# A minibinder for a Bacillaceae helix-turn-helix regulator

How can a small protein cover an oily patch that is bordered by charges? On this target, a helix-turn-helix transcriptional regulator from Bacillaceae, the site combines nonpolar helical surfaces with acidic and basic side chains. A binder must bury the former without stranding the latter away from water or a polar partner.

Target sequence: MNSELFRFIRVSRRLTQREYAKMLVVSHGLVAQIEAGFKPLTSRTAEKVRLAFDLTDEELAEIKRVLKVVYTKAD

Starting binder, 76 residues: SRREEIIRSLSALARVGGQDPDNPLLKRAFALASSDDDGAATDRPFDALKAEVERSPPGDPFARILLILARRLKQQ

Computed backbone of the complex, before any changes:
């Protein structure tokens, strides 16, 4: 999972960064810094996302591929 | 096939993005991807999807991705 997918999950579910942080049990500042690219998304935080939303690695890998296609076409 | 890839992508988008399966935007995208060539009328379903995307909140990545995938179907 990368920061683009981390943000995609939040925005598409219509969550504020504060709401997202609460659901993940992390600080609001950590969410903001990950999405801004100032901090890496750790495997621990990625696991919190998967558990909070009951997502599988397979589903997340599929969306990573889709997002790659979207950005390539935009160029 | 490209249709099968797009259907799989739409299913993953709905699940990961937490979309209601009854979301009209999602239903329009699935209908377009699942249809055989209906002859002359594929442009109307695409235009309906595009209009629904334009009614979505600005910067909605779900709506943007759906429109991009739908354009790939028209270009096949």
């Amino acid at each position: 999972m990368n920061s683009e997918l981390f943000r995609f999950i939040r925005v598409s579910r219509r969550l504020t960064q504060r709401e997202y942080a609460k659901m993940l049990v992390v600080s609001h500042g950590l969410v903001a810094q990950i999405e801004a690219g100032f901090k890496p998304l750790t495997s621990r935080t990625a696991e919190k996302v998967r558990l909070a939303f009951d997502l599988t690695d397979e589903e997340l890998a599929e969306i990573k591929r889709v997002l790659k296609v979207v950005y390539t076409k935009a160029d | 096939s490209r249709r099968e890839e797009i259907i799989r992508s739409l299913s993953a988008l709905a699940r990961v993005g937490g979309q209601d399966p009854d979301n009209p935007l999602l239903k329009r995208a699935f209908a377009l991807a699942s249809s055989d060539d209906d002859g002359a009328a594929t442009d109307r379903p695409f235009d309906a999807l595009k209009a629904e995307v334009e009614r979505s909140p600005p910067g909605d990545p779900f709506a943007r991705i759906l429109l991009i995938l739908a354009r790939r179907l028209k270009q096949q």

The structures here are modelled, and every effect on binding comes from a prediction model's assessment of the interface, not from experiment.

The binder's first helix places A12, L13 and V16 against a patch that includes target F8 and I63, while its R15 pairs with target D54 and E59. Its fourth helix contributes P61, I65 and I68. Each trial edits the current lead, initially this design, and is compared with it.

## Trial 1: R8D + F62Y

The calculation disfavors this pair. In the lead, binder R8 grazes target E62, and binder F62 grazes target F8 and S12. The variant has no reliable pose. Aspartate might repel the nearby glutamate, but its effect cannot be separated from that of the added hydroxyl.

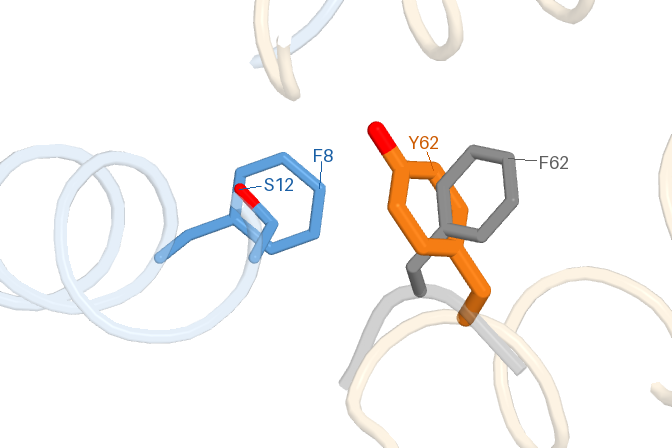
F62Y near target F8 and S12, with the old side chain in gray, the new one in orange and target residues in blue. Dashes in these pictures mark polar contacts in a single prediction; the discussion ignores those that don't recur across predictions.

## Trial 2: S9I + G17Q + F62G

Predicted binding is weaker. Isoleucine cannot make the hydrogen bonds from binder S9 to target E62 and R65. Glutamine adds bulk to the first helix near target F8, S12 and R13, and glycine removes a ring. The model cannot place this binder with confidence, leaving the cause open.

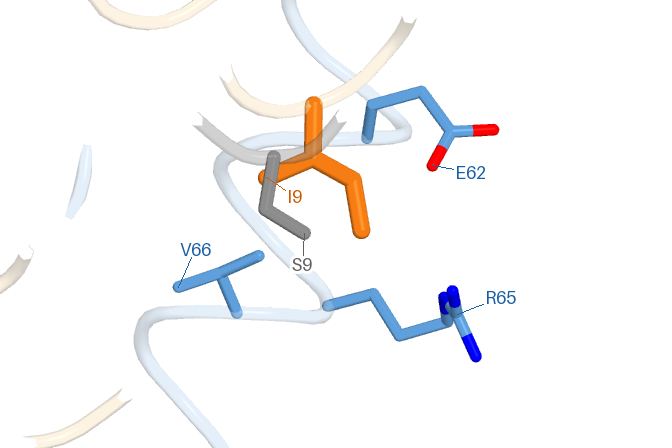
S9I with target E62, R65 and V66.

## Trial 3: G59Y

This edit is predicted to be tolerated, with little change. Glycine and tyrosine alike only brush target V11 from a binder loop, so the ring appears to find nothing to cover. The lead keeps G59.

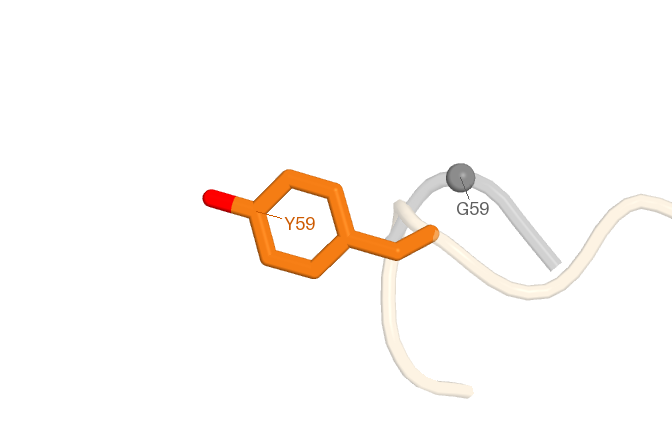
G59Y, with no target residue near enough to draw.

## Trial 4: R15V + F62Y

The variant is expected to be a weaker binder. Valine keeps the backbone hydrogen bond to target R13 but gives up arginine's salt bridges and its hydrogen bond to the target D54 backbone. Binder Y62 rests against target S12. Losing a positive charge at an acidic edge is a plausible cause, though the edits are not separated.

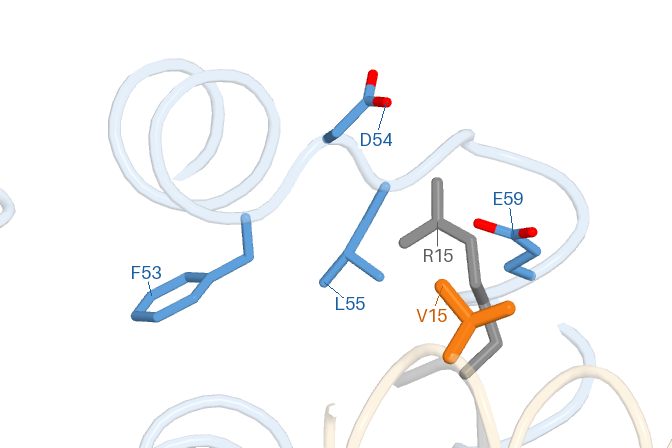
R15V with target F53, D54, L55 and E59.

## Trial 5: Q19R

Predicted binding is about the same, and the edit is not kept. Both side chains reach from a binder loop to hydrogen-bond with the target S12 backbone. Arginine approaches the like-charged target R14, while binder G17 gains a backbone hydrogen bond and binder R15 loses a salt bridge. These shifts may roughly cancel.

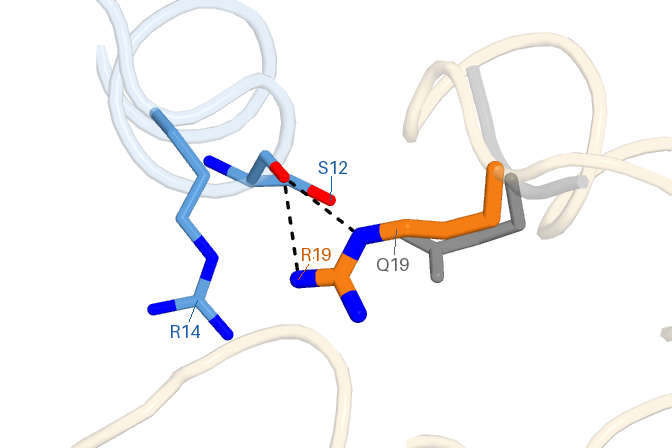
Q19R with target S12 and R14.

## Trial 6: G18Q + F62K

These edits are predicted to weaken binding greatly, and no dependable pose emerges. Binder G18 lies in a loop just touching target R13, and may supply a backbone shape that other residues adopt poorly. Lysine, meanwhile, replaces a nonpolar ring near target F8 with a charge. Either could be responsible.

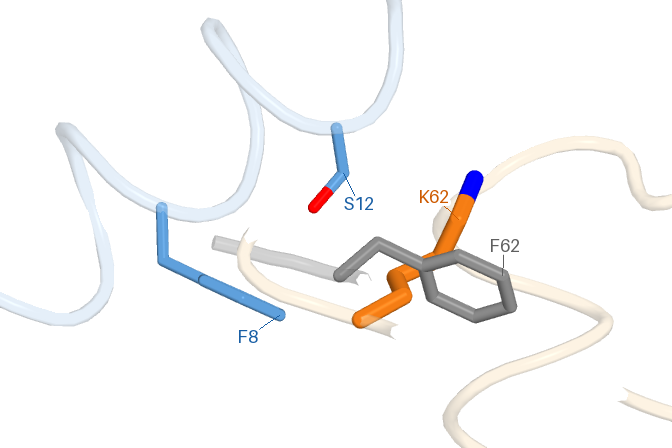
F62K with target F8 and S12.

## Trial 7: L13Y + Q19L + P61Y

This combination is disfavored by the calculation. Both tyrosines keep their predecessors' partners: target F8 and I63 for binder position 13, and target F8 and V11 for position 61. Leucine loses the hydrogen bond to the target S12 backbone, and binder V16 slips off target L55. These losses may explain the result, but no edit is isolated.

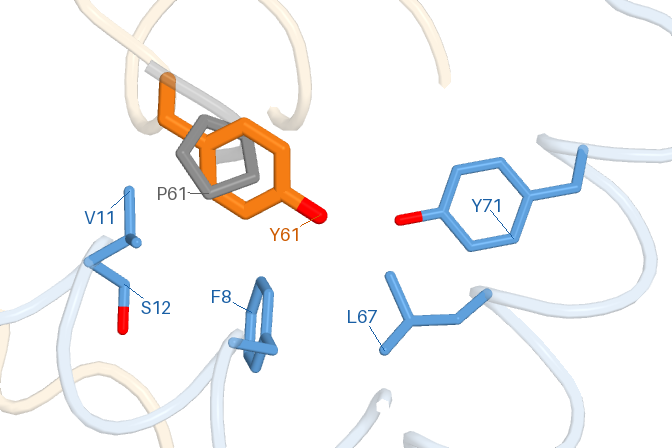
P61Y with target F8, V11, S12, L67 and Y71.

## Trial 8: S9Q + P61F + L69A

Predicted binding is much stronger, and this variant becomes the current lead. Binder Q9 keeps a hydrogen bond to target E62, drops the one to R65 and lies against V66. Binder F61 covers target F8 and V11, as proline did, but with a broad aromatic face. Binder A69 skims target V66 and V70, where leucine had no lasting contact.

Elsewhere, binder L13 reaches target V66, binder F62 settles on target S12, and binder R72 hydrogen-bonds to the target V70 backbone. Binder R15 loses its salt bridge to target D54. Both helices seem to seat better, though the credit belongs to the edits as a group.

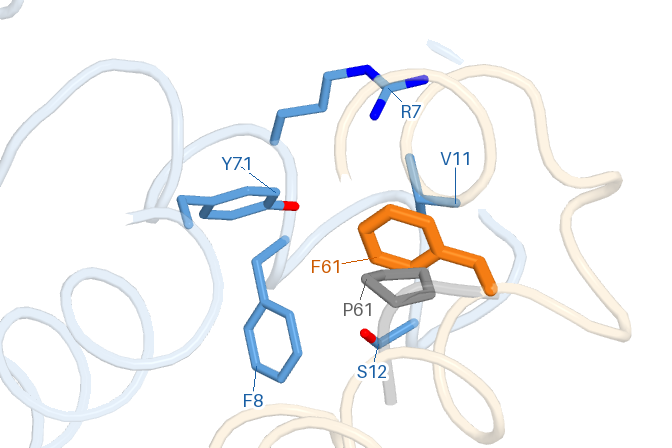
P61F with target R7, F8, V11, S12 and Y71.

## Trial 9: Q9E + V16K

The calculation strongly disfavors this pair and gives no trustworthy pose. Glutamate puts an acid where glutamine bonded to the acidic target E62. Lysine puts a charge where valine nestled among target F8, I9, L55 and I63. Repulsion and charge burial are both plausible costs.

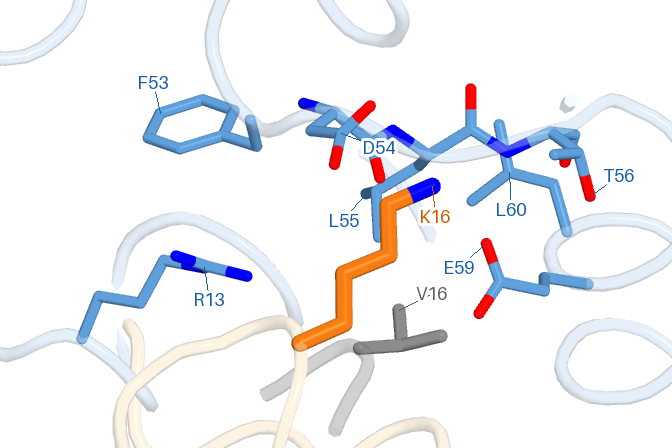
V16K laid onto the earlier design's pose, with target R13, F53, D54, L55, T56, E59 and L60.

## Trial 10: G18L + E54D + F62R

A far weaker binder is expected, and its placement is uncertain. Aspartate shortens binder E54, which reaches from the third helix to form a salt bridge with target R7. As in trial 6, the loop glycine is replaced and a positive charge takes the place of the ring beside target F8. The repetition casts suspicion on both changes without distinguishing them.

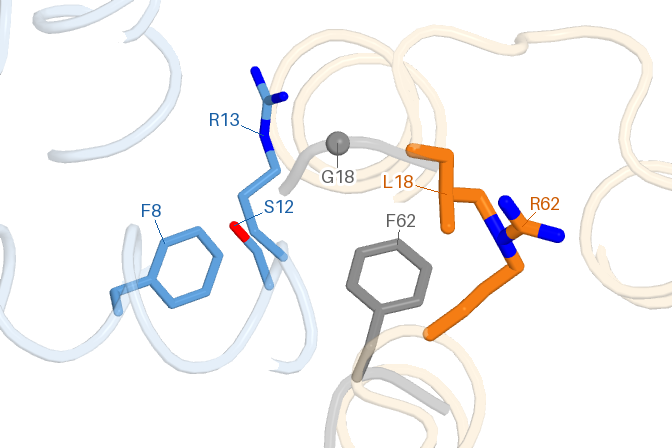
F62R and G18L with target F8, S12 and R13.

## Trial 11: D38E

This edit is predicted to be advantageous and joins the current lead. Neither acid makes steady contact with the target from this binder loop. Binder Q9 gains packing against target E62 and binder Q76 loses it against target V69, but these shifts do not clearly explain the gain.

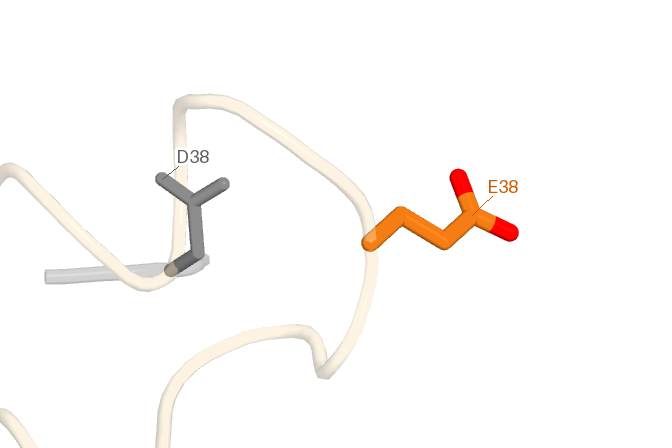
D38E, with the old binder laid onto the new pose and no target residue near enough to draw.

## Trial 12: V16I + I65F + L73M

Although all three residues stay nonpolar, the edits are predicted to be highly damaging. In the lead, binder V16 fills the patch around target I9 and I63, binder I65 meets target F8, V70 and Y71, and binder L73 touches target V69. Larger or reshaped side chains may crowd these sites, but without a credible pose that remains a guess.

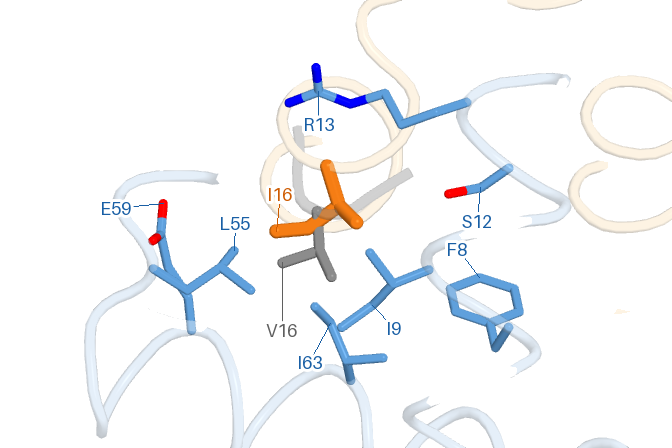
V16I with target F8, I9, S12, R13, L55, E59 and I63.

## Trial 13: R72E

This single edit is predicted to weaken binding. Binder R72 donates hydrogen bonds to the backbone of target V69 and V70. Glutamate rests against target V69 and K73 but cannot donate to carbonyl oxygens, and binder Q9 and L13 also lose contact with target V66. Arginine probably anchors this end of the interface.

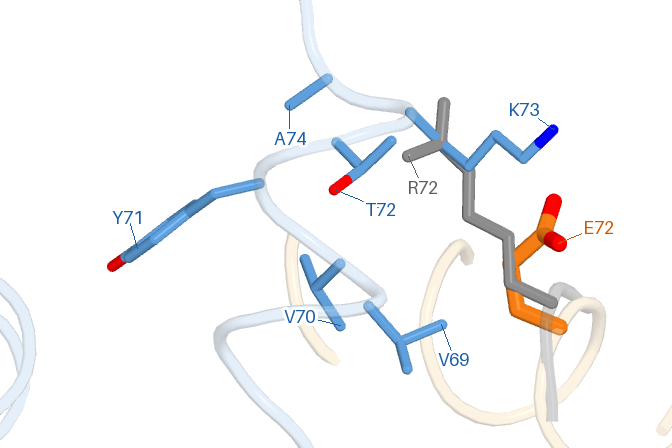
R72E with target V69, V70, Y71, T72, K73 and A74.

## Trial 14: R15Q + I68K

Predicted binding is weaker with this pair. Binder Q15 trades the salt bridge to target E59 for a hydrogen bond and no longer bonds to the target D54 backbone. Binder K68 touches target V70, as isoleucine did, but brings a charge. Together with trial 4, this suggests a preference for arginine at position 15, without isolating it.

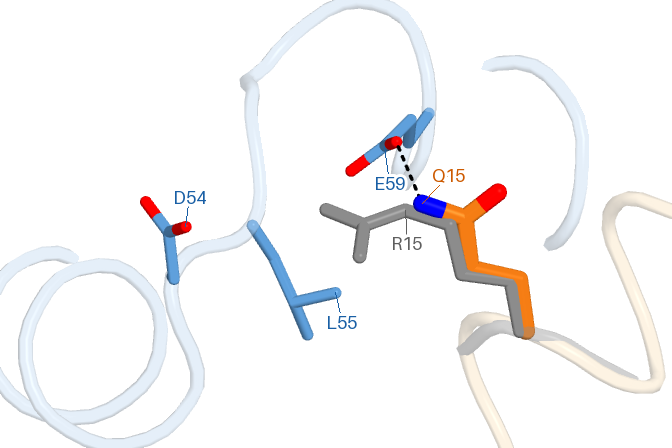
R15Q with target D54, L55 and E59.

## Trial 15: F62L + R72Q

The variant is expected to be a much weaker binder. Neither new residue holds steady contact, so the packing against target F8 and S12 and the bonds to the target V69 and V70 backbone all disappear. Glutamine can donate hydrogen bonds, so arginine's reach or charge may also matter, although F62L confounds the comparison.

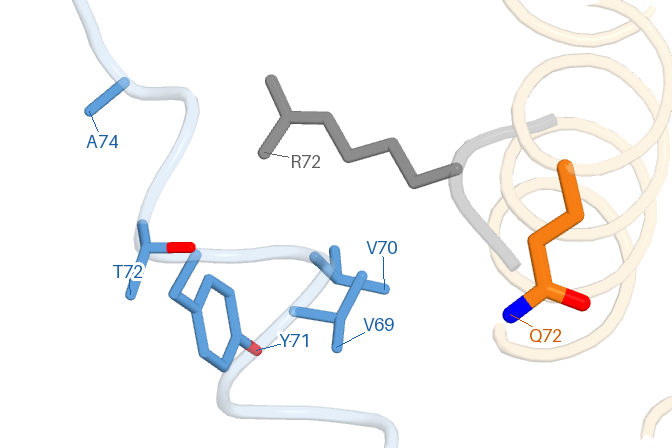
R72Q with target V69, V70, Y71, T72 and A74.

## Trial 16: S11E + P57S

The calculation favors this pair, and both edits enter the current lead. Neither binder position, in the first helix or the loop, steadily touches the target before or after. Binder Q9 and L73 even lose some packing, so the contacts leave the improvement unexplained.

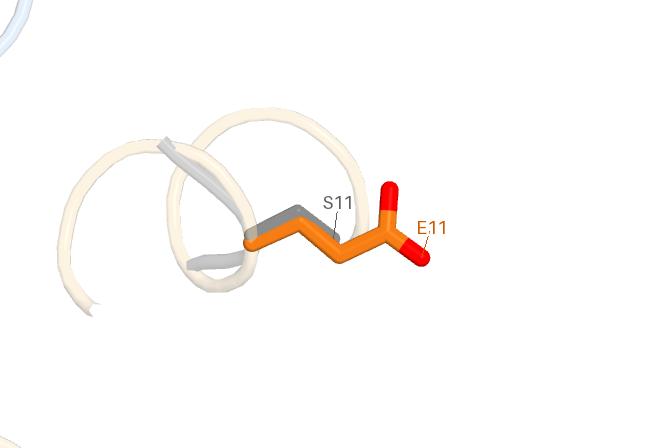
S11E, with no target residue near enough to draw.

## The resulting design

The best design overall carries S9Q + S11E + D38E + P57S + P61F + L69A. Its interface is modelled with confidence, and its predicted binding is much stronger than that of the starting binder.

Final sequence: SRREEIIRQLEALARVGGQDPDNPLLKRAFALASSDDEGAATDRPFDALKAEVERSSPGDFFARILLIAARRLKQQ

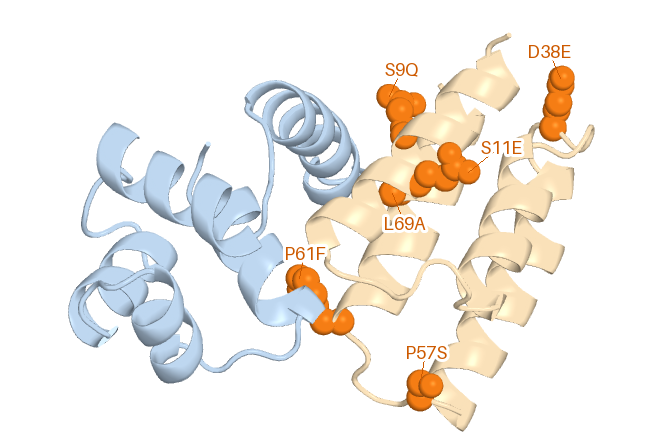
The final complex, with the target in pale blue, the binder in pale orange and side chains that differ from the start as orange spheres.

## What this target asks of a binder

The predictions favor a closely fitted nonpolar center. Binder A12, L13 and V16 cover target I63 and its neighbors, F61 and F62 present rings to target F8 and S12, and I65 and I68 meet target V70.

At the rim, they favor polar side chains with suitable reach: binder Q9 for target E62, R15 for target E59 and the D54 backbone, and R72 for the backbone from target V69 to T72. Binder position 19 accepts glutamine or arginine for bonding to the target S12 backbone, and binder D60 pairs with target R14.

The clearest predicted change to avoid is replacing binder R72 with an acid. Combined edits also argue, less directly, against charge or extra bulk at position 16, a larger residue at 65, an acid at 9, and the loss of R15, G18 or F62.